Q: A loop tyrosine sits amid the site where a nanobody is modelled on ZapA, a cell division protein from Bacteroidales.

The target is: MDNSQTHMADSNKLVIQLRIGSQMHTISVQRSQEEIYRKAAKLINDKLGRYAQTYPNQTIEKYMSISILDFAVQALQLEQVQNTAPFVASMEALTSEIEDTLKKEDD

The starting nanobody is: EVQLVESGGGLVQTGGSLRLSCTASGSISNFFSMGWYRQVPGTQYELVAGIASFGYIEYEDSVKGRFTISRDNAKNTLYLQMNSLKPEDTGMYYCAGLLNDGEGPSWGQGTQVTVSS

How do they meet?

A: Numbering each chain sequentially, the nanobody's CDR2 surrounds that tyrosine, ZapA's Tyr55, while CDR1 and CDR3 meet the helix carrying ZapA's Arg50 and Thr54. All structures and outcomes here are computed, with no experiment behind them.

Q: The first design has tyrosine in place of Phe54, which contacts ZapA's Tyr51, Ile66, Leu69 and Asp70, and methionine in place of Tyr56, which contacts its Tyr55 and Ile66. Does this reduce affinity?

A: Yes, predicted affinity falls sharply, and no reliable pose emerges. Either substitution could be responsible. The starting design remains the incumbent, the best so far, on which each new design builds.

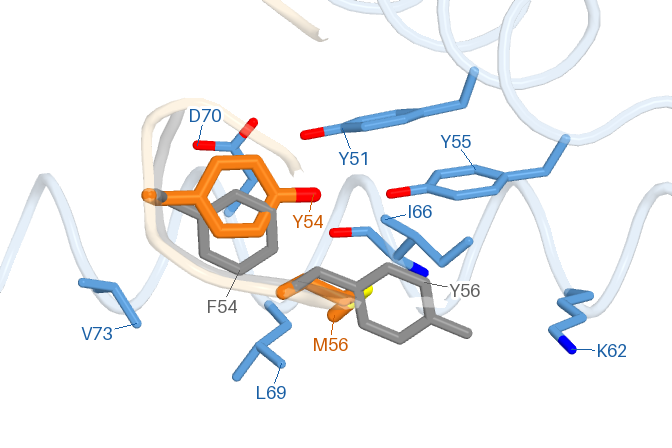
Tyr54 and Met56 are overlaid on the earlier pose near ZapA's Tyr51 and Ile66, with old side chains gray, new ones orange and target residues blue. Each close-up shows one of several predicted models, with close polar atoms joined by dashes; the text follows the consensus of the predictions, so the two can differ.

Q: Take aspartate in place of Tyr56, arginine in place of Glu58 and phenylalanine in place of Leu99. The first two positions touch ZapA's Tyr55, Glu58 pairs with its Lys62, and Leu99's backbone bonds to its Arg50. Should affinity increase?

A: No; a large decrease is expected, with uncertain docking. Arginine might repel ZapA's Lys62, but its effect isn't isolated.

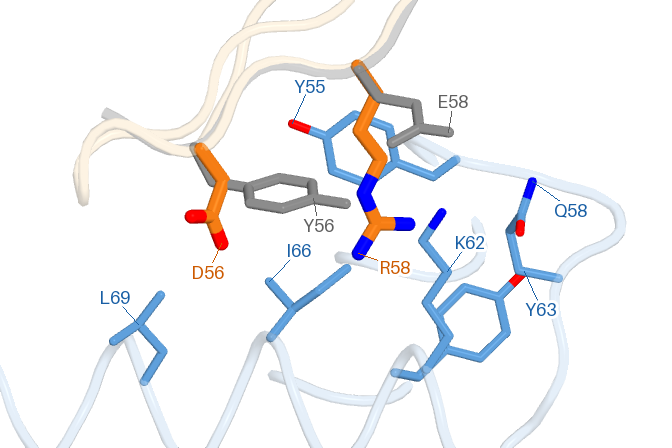
Asp56 and Arg58 are overlaid on the earlier pose near ZapA's Tyr55 and Lys62.

Q: Does alanine in place of Gly102, which grazes ZapA's Arg50, damage binding?

A: It doesn't; predicted binding improves, making this the incumbent. Alanine's backbone hydrogen-bonds to that arginine, perhaps because replacing flexible glycine steadies CDR3.

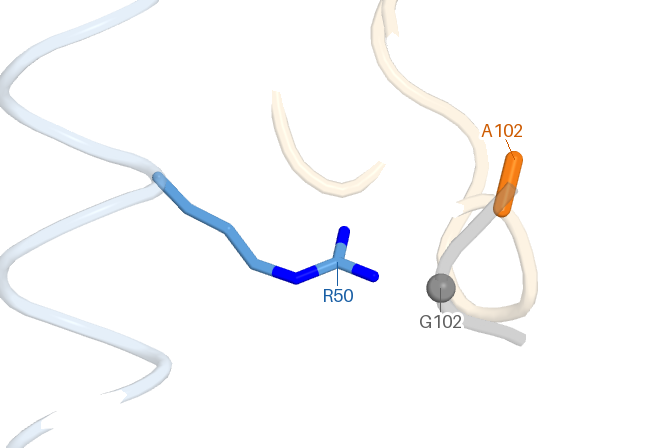
Alanine replaces Gly102 beside ZapA's Arg50.

Q: How does leucine in place of Tyr56, against ZapA's Tyr55 and Ile66, rank when combined with valine in place of Ile57, which lacks lasting contact?

A: Far below the incumbent in prediction, without a dependable pose. Losing the aromatic ring is a plausible cause.

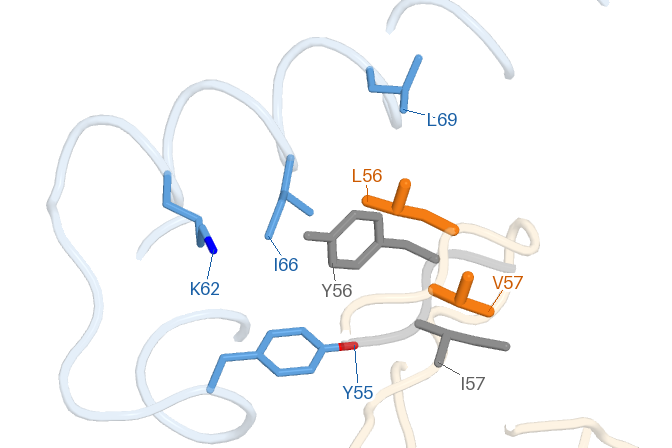
The new Leu56 and Val57 appear with ZapA's Tyr55 and Ile66.

Q: Does alanine in place of Ser33, which touches and hydrogen-bonds to ZapA's Thr54, reduce affinity?

A: Yes, modelled affinity drops steeply and placement becomes uncertain. In this particular design, the serine hydroxyl seems to help anchor CDR1.

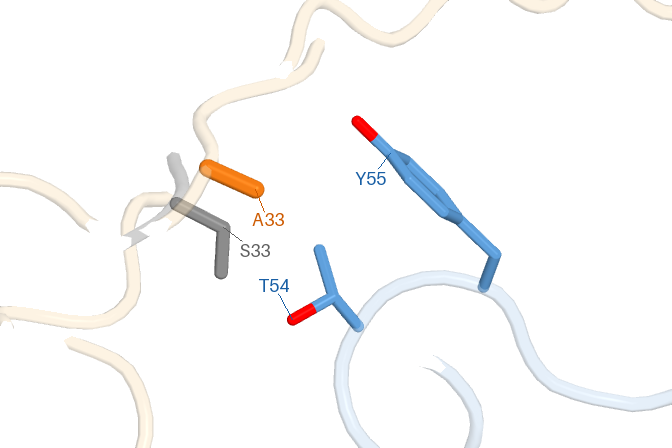
Alanine replaces Ser33 near ZapA's Thr54 and Tyr55.

Q: Should aspartate in place of Glu103, which brushes ZapA's Gln53, increase affinity?

A: No; little change is expected, so the incumbent stays. The shorter acid keeps the same charge and marginal contact.

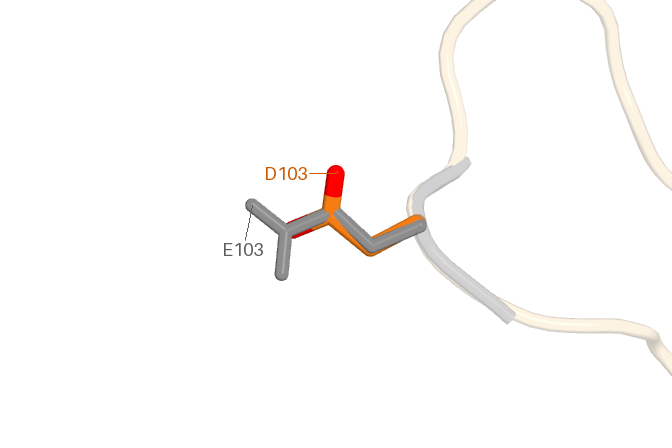
Aspartate replaces Glu103, with no target residue close enough to draw.

Q: Consider tyrosine in place of Phe32, glycine in place of Ala102 and leucine in place of Pro105. Phe32 lies against ZapA's Lys47, Arg50 and Tyr51, Ala102 bonds to that arginine, and Pro105 skims ZapA's Gln53. Is binding damaged?

A: It is; predicted binding suffers badly, leaving no trustworthy pose. Undoing the helpful alanine probably contributes, though the others may too.

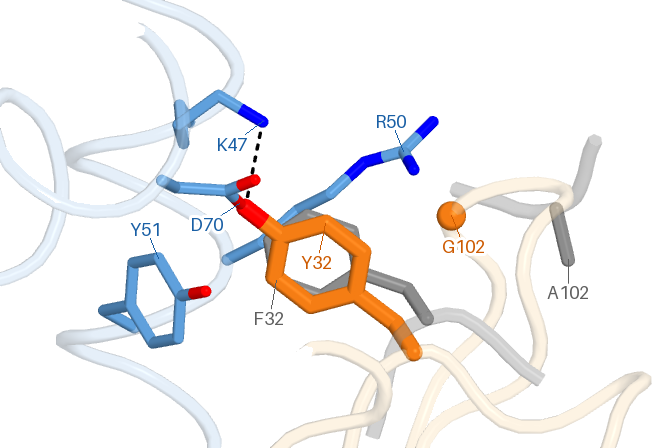
The new Tyr32 and Gly102 appear with ZapA's Lys47, Arg50 and Tyr51.

Q: Where does tryptophan in place of Leu98, which rests on ZapA's Arg50, rank?

A: Its predicted binding is about level with the incumbent, which stays. Tryptophan hydrogen-bonds to ZapA's Gln53 and packs there and on its Thr54, apparently an even trade.

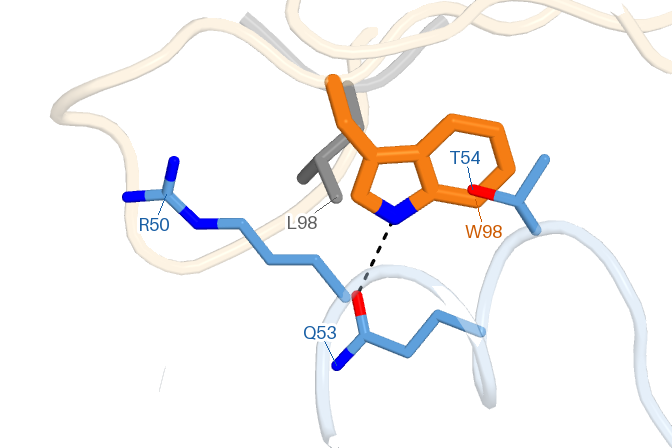
Tryptophan replaces Leu98 near ZapA's Arg50, Gln53 and Thr54.

Q: Now take tyrosine in place of Ala52, glutamate in place of Leu98 and arginine in place of Pro105. Ala52 meets ZapA's Tyr51 and Tyr55, Leu98 its Arg50, and Pro105 grazes its Gln53. Does affinity decrease?

A: Yes, computed affinity plunges, with no settled pose. Tyrosine may overcrowd alanine's space, though the new charges could also matter.

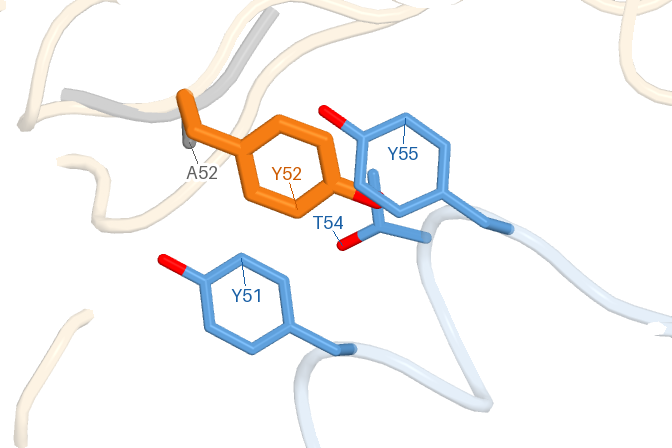
Tyr52 is overlaid on the earlier pose near ZapA's Tyr51 and Tyr55.

Q: Should isoleucine in place of both Ser33 and Phe54, with leucine in place of Ile57, increase affinity? Ser33 bonds to ZapA's Thr54, Phe54 covers the patch around its Leu69, and Ile57 has no regular partner.

A: No; a large decrease is expected, and docking is unreliable. Branched isoleucine may substitute poorly for a small hydroxyl or a flat ring.

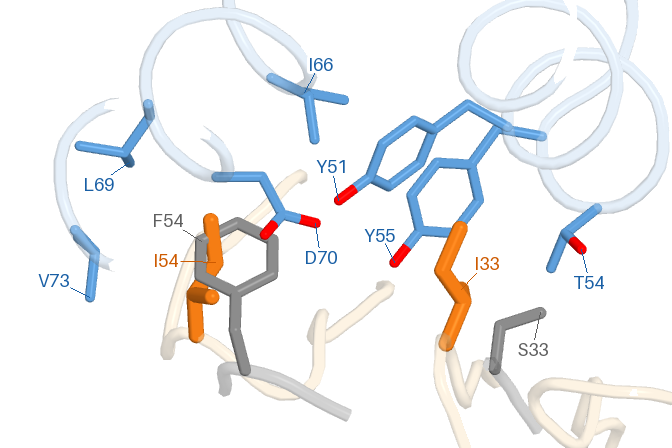
The new Ile33 and Ile54 appear with ZapA's Thr54, Ile66 and Leu69.

Q: Assess isoleucine in place of Glu58, which touches ZapA's Tyr55 and salt-bridges its Lys62, with methionine in place of Pro105, barely reaching its Gln53. Does binding suffer?

A: It doesn't; modelled binding improves, and both substitutions enter the incumbent. Ile58 packs against ZapA's Tyr55 and Gln58, while Met105 and Leu98 reach its Thr54. Added nonpolar contact may outweigh losing the salt bridge and Tyr56's contacts with ZapA's Tyr55.

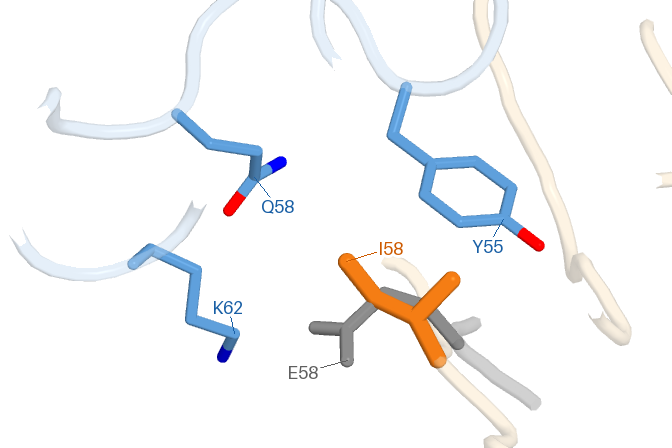
Isoleucine replaces Glu58 near ZapA's Tyr55, Gln58 and Lys62.

Q: How do leucine in place of Ala52, tyrosine in place of Asp101 and serine in place of Gly104 rank together? Ala52 meets ZapA's Tyr51 and Tyr55; the others graze its Arg50 and Gln53, respectively.

A: Below the incumbent in predicted binding. Leu52 touches both target tyrosines but loses its backbone bond to Tyr55, possibly through crowding, although the nanobody's Ser33 and Met34 gain contacts there. Tyr101 and Ser104 remain peripheral.

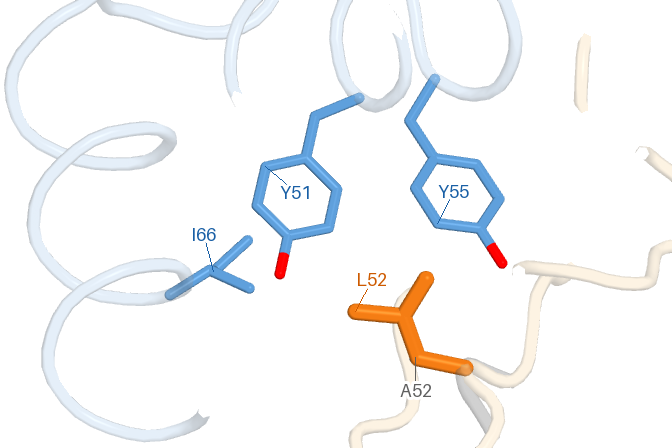
Leucine replaces Ala52 near ZapA's Tyr51 and Tyr55.

Q: Take glycine in place of Phe54 and isoleucine in place of Tyr56, both against ZapA's Ile66, plus lysine in place of Leu98, against its Arg50, Gln53 and Thr54. Is affinity reduced?

A: Yes, predicted affinity falls greatly, without a credible pose. Removing two rings and putting positive charge near an arginine could each hurt.

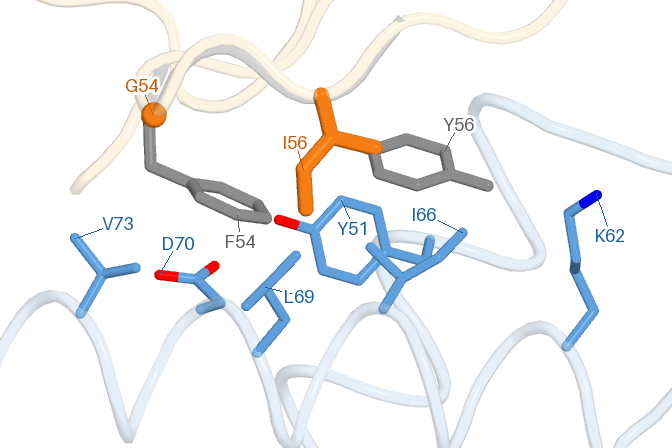
Gly54 and Ile56 are overlaid on the earlier pose near ZapA's Ile66 and Leu69.

Q: Should affinity rise with glutamine in place of Ile58, on ZapA's Tyr55 and Gln58, and glutamate in place of Leu98, on its Arg50, Gln53 and Thr54?

A: No; a large decrease is expected. Glutamate salt-bridges ZapA's Arg50 but loses leucine's other contacts, and glutamine retains only ZapA's Tyr55. The nanobody's Glu103 and Met105 lose contacts while its Phe54 and Tyr56 regain some, suggesting a loosened CDR3.

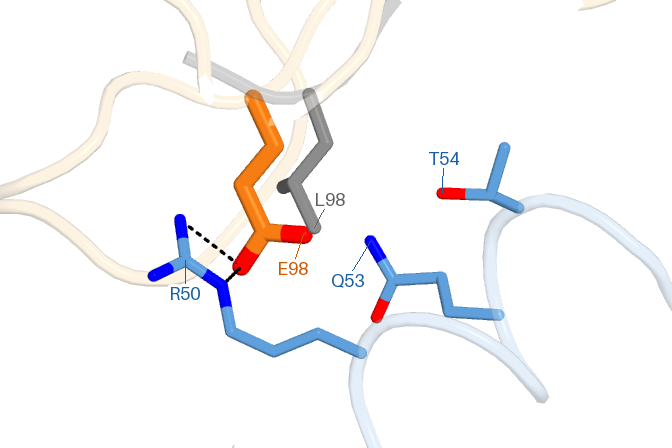
Glutamate replaces Leu98 near ZapA's Arg50, Gln53 and Thr54.

Q: Does glutamate in place of that same Ile58, with aspartate in place of Glu103, now backbone-bonded to ZapA's Gln53, damage binding?

A: It doesn't; predicted binding is stable, and the incumbent stays. Aspartate keeps the bond. The salt bridge to ZapA's Lys62 and ring contacts with its Tyr51 and Tyr55 return, perhaps offsetting lost packing on its Thr54.

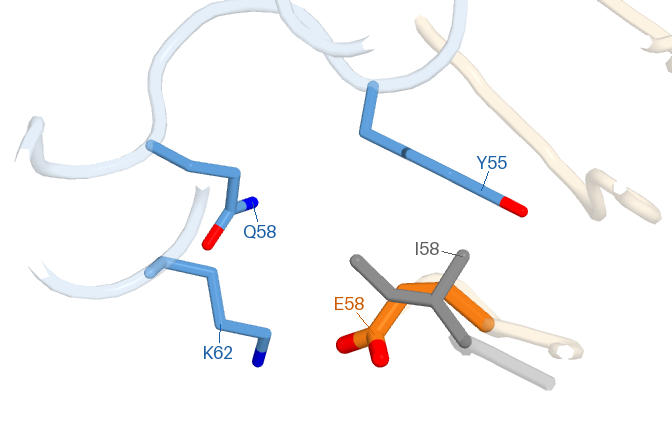
Glutamate replaces Ile58 near ZapA's Tyr55 and Lys62.

Q: Where does lysine in place of Ile57, which has no consistent target contact, rank?

A: About level in prediction, so it isn't kept. Lysine finds no steady partner either, which probably explains the tolerance.

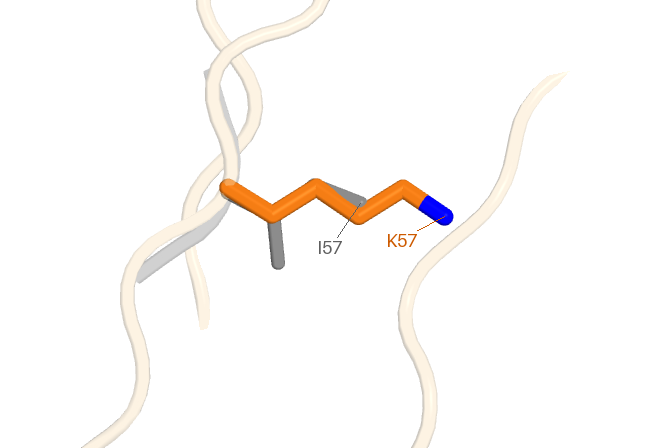
Lysine replaces Ile57, with no target residue close enough to draw.

Q: Do alanine in place of Ser33, aspartate in place of Glu103 and arginine in place of Gly104 reduce affinity? Ser33 bonds to ZapA's Thr54, and Glu103 to its Gln53, which Gly104 brushes.

A: No, predicted affinity increases, and all three join the incumbent. Ala33 packs against ZapA's Thr54 and Tyr55, and the nanobody's Met34 gains a backbone bond to that tyrosine. Asp103 keeps its bond; Arg104 stays marginal. Alanine alone fares badly in the earlier background, so context seems decisive, though the contacts don't reveal why.

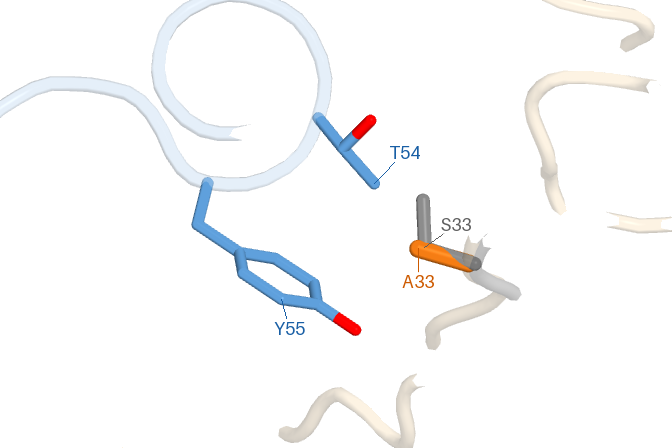
Alanine replaces Ser33 beside ZapA's Thr54 and Tyr55.

Q: Should aspartate in place of Leu98, now against ZapA's Arg50 and Gln53, increase affinity?

A: No; a decrease is expected. Aspartate salt-bridges the arginine, which apparently cannot repay the lost packing and the cost of stripping water from a charge.

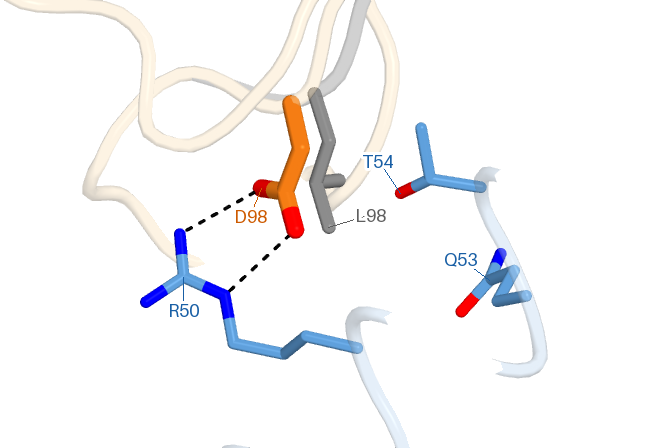
Aspartate replaces Leu98 near ZapA's Arg50 and Gln53.

Q: Assess proline in place of Ala33, on ZapA's Thr54 and Tyr55, with isoleucine in place of Phe54, on its Ile66, Leu69 and Asp70. Is binding damaged?

A: It is; computed binding suffers greatly. Proline adds contact with ZapA's Tyr51, but isoleucine misses its Ile66. The nanobody's Phe32 leaves ZapA's Lys47 and Arg50, and Ala52 loses its backbone bond, suggesting both loops shift.

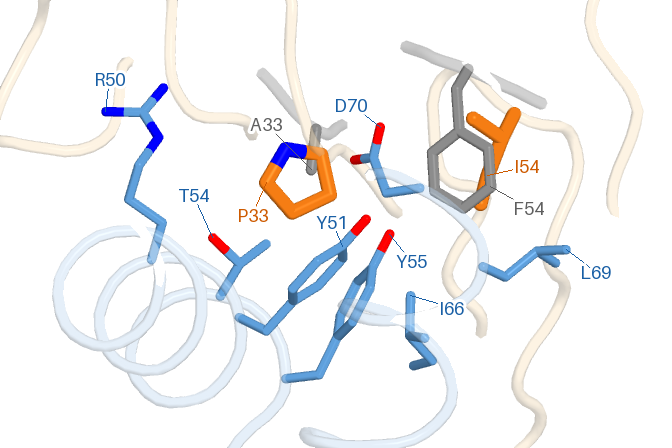
The new Pro33 and Ile54 appear with ZapA's Tyr51, Tyr55 and Ile66.

Q: Which design is best overall?

A: The incumbent carrying Ala33, Ile58, Ala102, Asp103, Arg104 and Met105. It has a confidently modelled interface and is predicted to bind far better than the start.

Its sequence is: EVQLVESGGGLVQTGGSLRLSCTASGSISNFFAMGWYRQVPGTQYELVAGIASFGYIIYEDSVKGRFTISRDNAKNTLYLQMNSLKPEDTGMYYCAGLLNDADRMSWGQGTQVTVSS

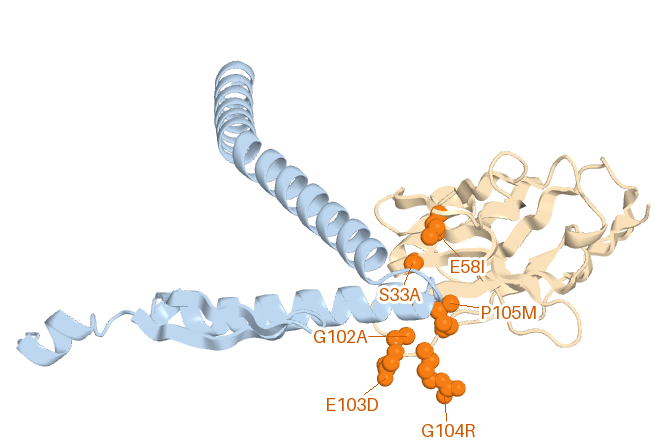
The final complex shows ZapA pale blue, the nanobody pale orange and substituted side chains as orange spheres.

Q: What does this target want from a binder?

A: The predictions favor aromatic nanobody residues: Phe32 against ZapA's Lys47, Arg50 and Tyr51, and Phe54 and Tyr56 around its Ile66. Every design replacing one fares far worse, though always alongside other substitutions.

They also favor backbone hydrogen bonds, from nanobody positions 34, 51 and 52 to ZapA's Tyr55, from 99, 100 and 102 to its Arg50, and from 103 to its Gln53. In the nanobody, alanine suits 52 and 102, while 33 takes serine or, depending on context, alanine. Position 98 accepts leucine or tryptophan, 58 accepts isoleucine or glutamate, and Met105 can add packing on ZapA's Thr54.

They discourage bulk at nanobody position 52 and charge at 98, even when that charge brings a salt bridge.